# A helical minibinder on the surface of an aminoglycoside phosphotransferase

The target, an aminoglycoside phosphotransferase from Paenibacillus: MSFGEKDAVPFEFLELVGDDVASLIWMNTAKTYYIQGKSGVNKYLKIQVAGHAESLERQAQRLLWLYNKLPVPEVIDFGVIGNYEYLLTLELPGVEASNKQFASNTEEMVSILAQGLRRIHEVSIEDCPFDYSFEQLMSTIHYKLSRGIKFDPAELHRRFGEDNVEKLLLEVNNYARELKEDLVFTHGDYSLPNIIIADDSISGFIDLGNCGIADRYYDLAVAEKSIVRNFGEQWVKLFFSSYGVSEIDYAKIRFYQVVEHLVWA

The starting minibinder, 78 residues long: SLEALLRRMLATAIAMSKTGAPEDLPMIADLIRQIEALLRDLARYGGVDPNTLVRTATNYMEAQRVYEAHQAERAARQ

Predicted structure:
């Protein structure tokens, strides 16, 4: 019903789209249009009212920083028109890794995905301006708590076996006292829908708005969840060994899974 | 391509310099110099410093926000 509602591209953006066919495909704080060109060159146009914390400016900054480092969507255009920010990117060739067509190739896919994450984590952080270290993640959690943000006890119980957020926070703080951060460049949401596959290899990575410097387990914890969801628990060991971790630190996985939930829930 | 993006940014900044409020013109002129420097680096080295590119992109967005706000004020006062 809402997905079948066809919102036209706003008047301010008609020149940018030209004669191409535009379809609204996603709507949250931003509207995302799929733009189909005559020559088969397809694009994504995101439009958002300015002022949101998860701005299109930050997405553009990250894509531009990564342009010669990782296969990411090419930024065709970005800017401000009136009260709107916008971002126009080229579609990556291929299909997201969570597509069912890859179900018959699970062992190969798990290896490809693990090697893709290793590639991301090998990007140099020396001059990287995007900070998601544990200190920054905890600052976000403390801010949410100070604002009275509530966490669903049923969801906490389902995911972590504990329905009391204060006990989970105690667990996090106890682990953190001896945390040794292994900082790398992280994707920030390394899940199968954000990895594009073409010709039995990674074509590129999308949804990089939260990429930056964090412990490698921040990504490994998200990836573990995505592997379990899409392929099953039996594939986690192969994923980690293919990534280059022979002994899985499940305490650290749980730690970052709790932290990730509290930051984003 | 990155060159095509930078040339679009340059064209936008030049257009703003022609119709911008007088108080914004120094900022817009500085932005034009930044984009031109990136185009020169791209031509000479085949690439640009990523942090300089991000800073220029940030300044580009800020310049557009300031420009759009002043144009809205001008329209409202007519």
């Amino acid at each position: 019903m809402s997905f079948g509602e066809k919102d036209a591209v706003p008047f301010e953006f008609l020149e940018l789209v030209g004669d191409d066919v535009a379809s609204l495909i996603w709507m949250n704080t931003a509207k995302t249009y799929y733009i189909q060109g005559k020559s088969g060159v397809n694009k994504y146009l995101k439009i958002q009212v300015a002022g949101h914390a998860e701005s299109l400016e930050r997405q553009a900054q990250r894509l531009l920083w990564l342009y010669n480092k990782l296969p990411v969507p090419e930024v065709i255009d970005f800017g401000v028109i009136g009260n709107y920010e916008y971002l126009l990117t080229l579609e990556l060739p291929g299909v997201e890794a969570s597509n069912k067509q890859f179900a018959s190739n699970t062992e190969e896919m798990v290896s490809i995905l693990a090697q893709g994450l290793r590639r991301i984590h090998e990007v140099s952080i020396e001059d990287c301006p995007f900070d998601y270290s544990f200190e920054q993640l905890m600052s976000t959690i403390h801010y949410k708590l100070s604002r009275g943000i509530k966490f669903d006890p049923a969801e906490l119980h389902r995911r972590f076996g504990e329905d009391n957020v204060e006990k989970l926070l105690l667990e996090v703080n106890n682990y953190a006292r001896e945390l040794k951060e292994d900082l790398v460049f992280t994707h920030g949401d390394y899940s199968l829908p954000n990895i594009i596959i073409a010709d039995d290899s990674i074509s590129g990575f999308i949804d990089l708005g939260n990429c930056g410097i964090a412990d490698r387990y921040y990504d490994l914890a998200v990836a573990e969840k995505s592997i379990v969801r899409n392929f099953g628990e039996q594939w986690v060991k192969l994923f980690f060994s293919s990534y280059g971790v022979s002994e899985i630190d499940y305490a650290k996985i749980r730690f970052y899974q709790v932290v990730e939930h509290l930051v984003w829930a | 391509s990155l060159e095509a993006l930078l040339r679009r940014m340059l064209a936008t900044a030049i257009a703003m310099s022609k119709t911008g409020a007088p108080e914004d013109l120094p900022m817009i002129a500085d932005l034009i110099r930044q984009i031109e420097a990136l185009l020169r680096d791209l031509a000479r080295y085949g690439g640009v410093d990523p942090n300089t590119l991000v800073r220029t992109a940030t300044n580009y967005m800020e310049a557009q926000r300031v420009y759009e706000a002043h144009q809205a004020e001008r329209a409202a006062r007519q």

The site centers on a target strand running from Ile76 to Ile81, alongside a helix bearing Glu57, Gln61, Leu64 and Trp65. The binder rests its first and third helices on this surface.

Nothing here is measured in a lab: structures and outcomes alike come from computer prediction. Each mutant is made from, and compared with, the template, meaning the best binder so far.

## Helix 3 and the target's helix

Problem: Is predicted binding lower or higher after Leu53 to Met and Thr58 to Asn?

Solution: Much lower, so the template stays. The binder's Leu53 packs against the target's Leu64 and Tyr67, while Thr58 hydrogen-bonds to the target's Gln61. The mutant has no reliable pose, so we cannot read its contacts or blame either mutation alone.

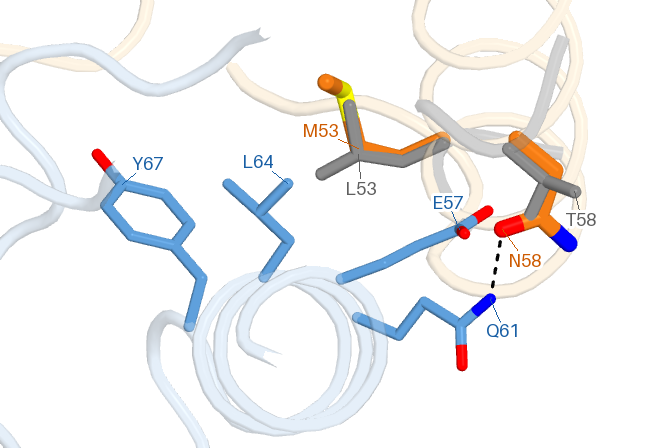
Leu53 to Met and Thr58 to Asn near the target's Glu57, Gln61, Leu64 and Tyr67, with old side chains gray, new ones orange and target residues blue. Each close-up shows one of several predicted models, with close polar atoms joined by dashes; a bond that most other predictions lack is treated as absent in the text.

## Helix 1 and the target's strand

Problem: Which word fits the modelled binding with Leu5 to Met and Val54 to Ile, stronger or weaker?

Solution: Far weaker, and both are dropped. The binder's Leu5 sits on the target's Val75, Asp77 and Phe78, and Val54 on the target's Gln61 and Trp65. Both replacements are hydrophobic, yet no trustworthy pose emerges, suggesting that shape matters at one or both positions.

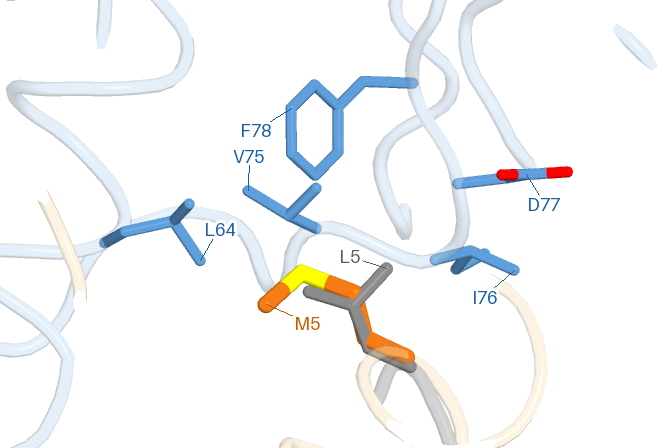
Leu5 to Met, overlaid on the template's pose, beside the target's Leu64 and Val75 through Phe78.

Problem: Do Leu5 to Arg and Arg8 to Ile damage predicted binding?

Solution: They don't; it is about stable, and the template stays. However, the binder sits differently. Leu5's packing disappears, as does Arg8's hydrogen bond to the backbone of the target's Ile76, and neither replacement finds a lasting partner. The tie says little about what the original pose tolerates.

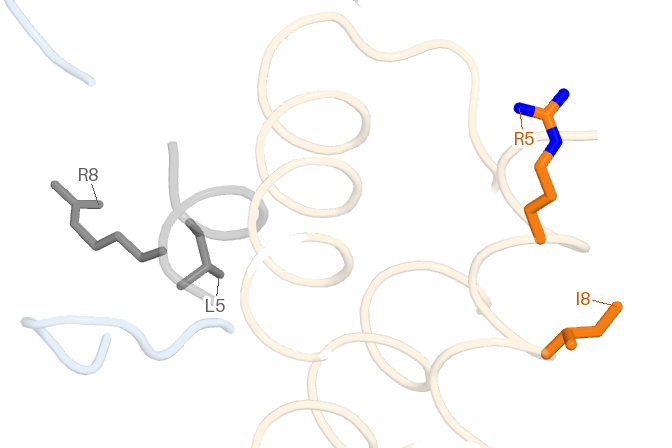
Leu5 to Arg and Arg8 to Ile, with the template overlaid on the mutant's pose and no target residue close enough to draw.

Problem: Is the mutant with Thr12 to Arg and Ala69 to Lys a better, worse or equal binder?

Solution: Better, by prediction, and it becomes the template. The binder's Thr12 has no steady partner, but the longer, positive Arg12 forms a salt bridge with the target's Asp77 and a hydrogen bond to its Tyr86. Position 69 makes no stable contact before or after. Arg12 is the likelier contributor, though it is never tested alone.

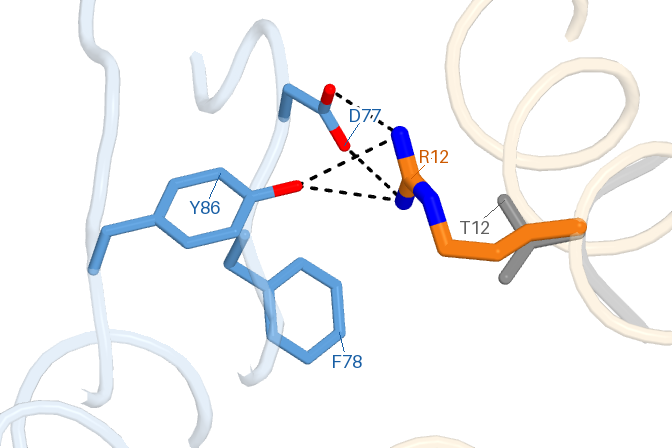
Thr12 to Arg beside the target's Asp77, Phe78 and Tyr86.

## The middle of helix 3

Problem: What happens to binding with Val54 to Ala and Tyr60 to Ser?

Solution: It is predicted to go down, so neither is kept. The binder's Val54 covers the target's Gln61 and Trp65, and Tyr60 lies against the target's Phe78. The smaller replacements hold none of these contacts and the pose changes, plausibly because too little packing surface remains.

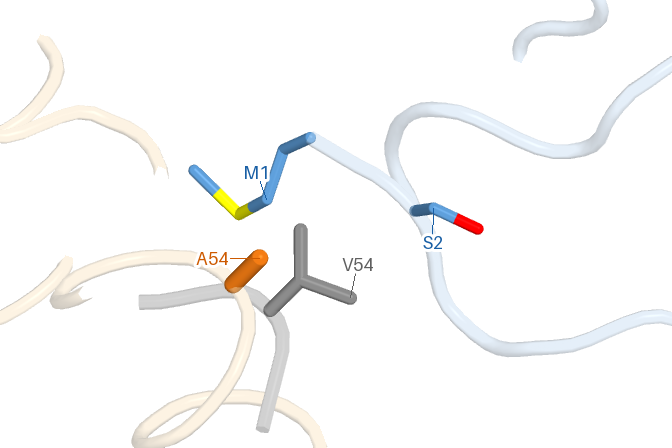
Val54 to Ala, with the template overlaid on the mutant's pose, near the target's Met1 and Ser2.

## The binder's N-terminal end and the loop before helix 3

Problem: Would you expect a stronger or weaker binder from Glu3 to Arg?

Solution: Weaker, in the model, and the binder keeps Glu3. Neither side chain holds onto the target, so contacts do not explain this. One possibility is that a negative charge better suits the start of a helix.

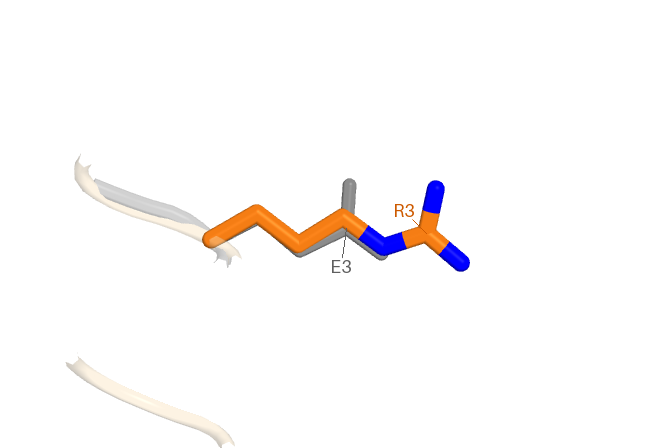
Glu3 to Arg, with no target residue close enough to draw.

Problem: Is computed binding lower or higher after Val48 to Ile?

Solution: Neither; it is essentially the same, and the template stands. The binder's Val48 only grazes the target's Tyr67, and Ile48 makes no persistent contact, so little seems to be at stake.

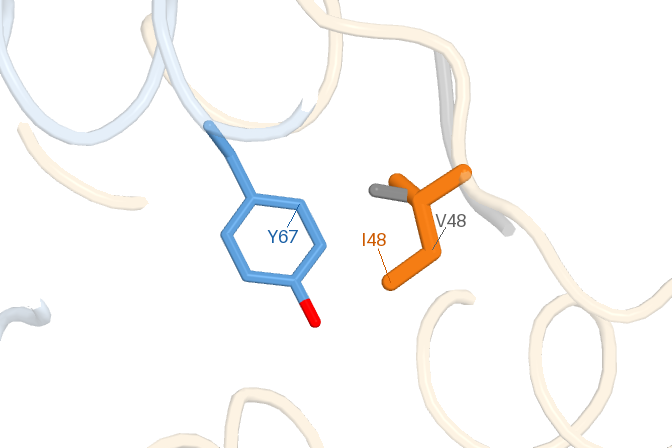
Val48 to Ile near the target's Tyr67.

Problem: With Leu2 to Ser and Leu5 to Ile, is predicted binding stronger or weaker?

Solution: Stronger, and both carry forward. The binder's position 2 gives up its packing on the target's Tyr67. Ile5 keeps the target's Asp77 and Phe78 but loses Val75, while the binder's Arg8 gains packing on Asp77. These contacts offer no clear reason for the gain.

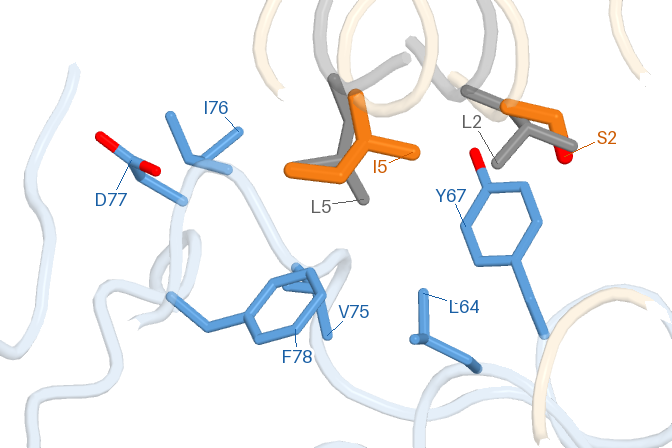
Leu2 to Ser and Leu5 to Ile beside the target's Leu64, Tyr67 and Val75 through Phe78.

Problem: Does changing Ile5 back to Leu damage modelled binding?

Solution: It doesn't; binding improves greatly, giving a new template. Leu5 trades the target's Asp77 for Val75 while keeping Phe78, and the binder's Arg8 shifts its packing from the target's Asp77 to Ile76. Leucine branches farther from the backbone than isoleucine, which probably suits this hydrophobic patch.

This also separates the previous pair. With Leu5 restored, Ser2 is the only difference from the template before that pair, so it earns credit for the net gain.

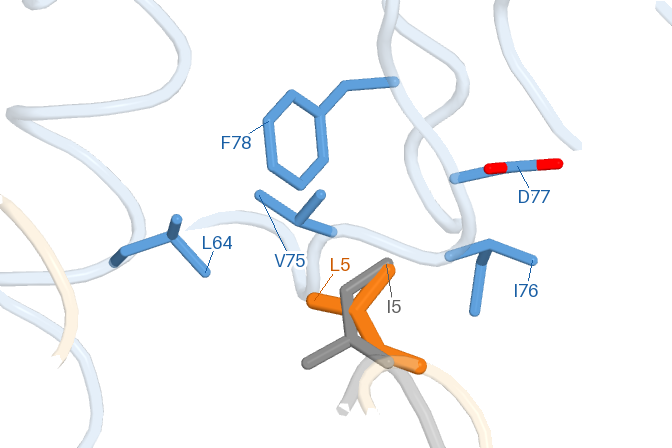
Ile5 to Leu beside the target's Leu64 and Val75 through Phe78.

Problem: Is the Leu5 to Arg mutant better, worse or the same as the template?

Solution: Far worse, by prediction, so Leu5 stays. Arg5 loses the packing on the target's Val75 and Phe78, and the binder moves. Both Arg5 mutants leave the original pose, even though the earlier one ties with its template, so a charged side chain seems ill suited to this patch.

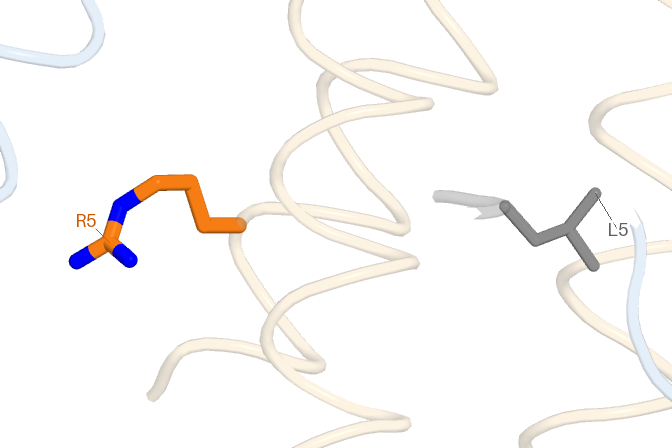
Leu5 to Arg, with the template overlaid on the mutant's pose and no target residue close enough to draw.

Problem: What happens to binding in the Gly47 to Arg mutant?

Solution: It is predicted to go up, and Arg47 joins the template. This loop position has no steady target contact in either form. Farther along, the binder's Arg65 gains a salt bridge with the target's Glu85, but the contacts do not show how the two changes are linked.

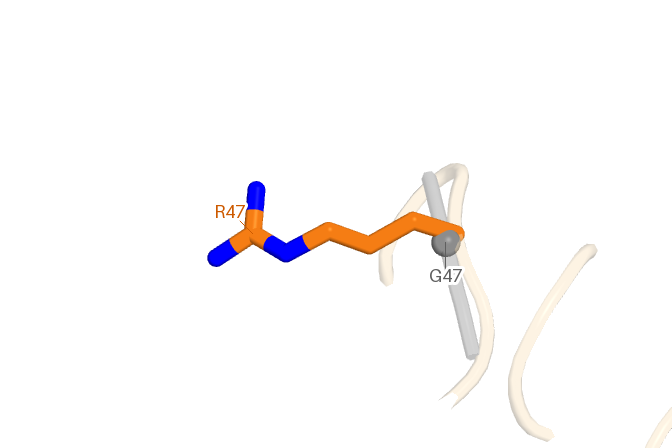
Gly47 to Arg, with no target residue close enough to draw.

## The edges of the interface

Problem: Would Leu53 to Phe and Glu68 to Asp make a stronger or weaker binder?

Solution: Neither; predicted binding is comparable, and the template stays. The binder's Phe53 packs on the target's Leu64 just as leucine does. The shorter Asp68 keeps the hydrogen bond to the backbone of the target's Gly82 but loses packing on Ile81 and Gly82. The bridge from the binder's Arg65 to the target's Glu85 also goes, at no evident net cost.

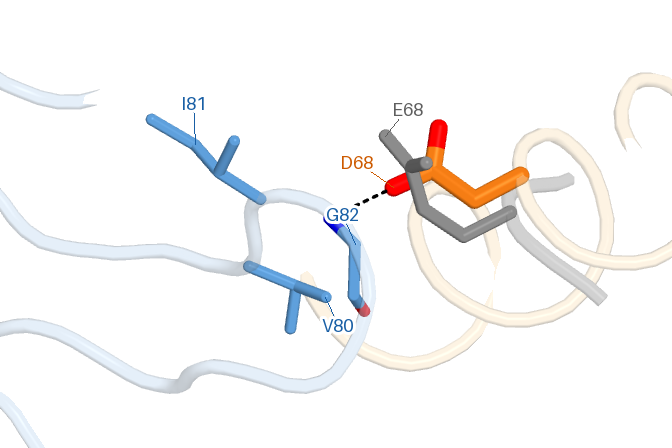
Glu68 to Asp beside the target's Val80, Ile81 and Gly82.

Problem: Is predicted binding lower or higher after Ser1 to Pro and Glu68 to Asp?

Solution: Essentially the same, so neither is adopted. The binder's Ser1 makes a backbone hydrogen bond to the target's Glu74, whereas Pro1 packs on the target's Tyr67. Asp68 again keeps only its hydrogen bond to the target's Gly82, and the binder's Gln64 loses packing on the target's Gly79. These changes may be minor or may offset each other.

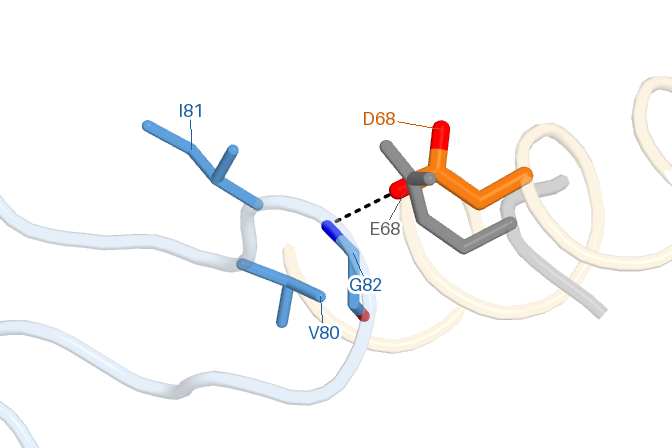
Glu68 to Asp beside the target's Val80, Ile81 and Gly82.

Problem: With Arg40 to Gln and Thr58 to Glu, is modelled binding stronger or weaker?

Solution: About equal, and the template is unchanged. The binder's position 40, on helix 2, has no steady target contact either way. Glu58 gives up threonine's hydrogen bond to the target's Gln61 and sits near the like-charged Glu57 of the target. The binder's Arg65 again loses the target's Glu85. These look like setbacks, so contacts do not explain the tie.

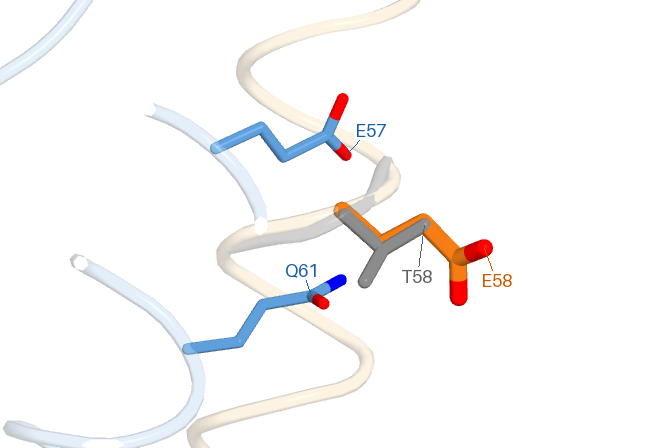
Thr58 to Glu beside the target's Glu57 and Gln61.

## The whole interface

The best design carries Leu2 to Ser, Thr12 to Arg, Gly47 to Arg and Ala69 to Lys. It is predicted to bind far better than the starting design, with a confidently modelled interface.

Its sequence: SSEALLRRMLARAIAMSKTGAPEDLPMIADLIRQIEALLRDLARYGRVDPNTLVRTATNYMEAQRVYEKHQAERAARQ

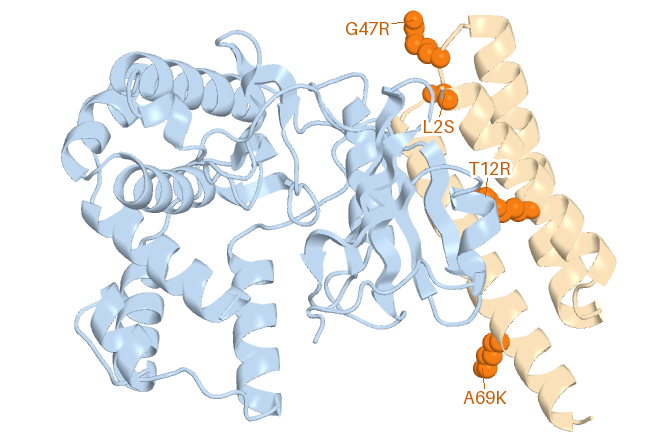
The final complex, with the target pale blue, the binder pale orange and side chains that differ from the start shown as orange spheres.

The predictions favor a hydrophobic center around the target's Phe78, covered by the binder's Leu5, Met9, Ala57, Tyr60 and Met61. Position 5 has the clearest preference, leucine over isoleucine or arginine. Against the target's helix, the binder's Pro50, Leu53 and Val54 supply further packing, with phenylalanine apparently tolerated at 53.

Around that center, the favored design is polar. Its Arg12 pairs with the target's Asp77, and its Arg65 with the target's Glu57 and Glu85. The binder's Arg8, Gln64 and Glu68 hydrogen-bond to the target's backbone, while its Asn51 and Thr58 reach the target's Trp65 and Gln61.

Away from steady contacts, the predictions prefer the binder's Ser2, Glu3 and Arg47. They argue against shrinking Val54 and Tyr60 together, and against pairing Met53 with Asn58 or Met5 with Ile54, however conservative those swaps look.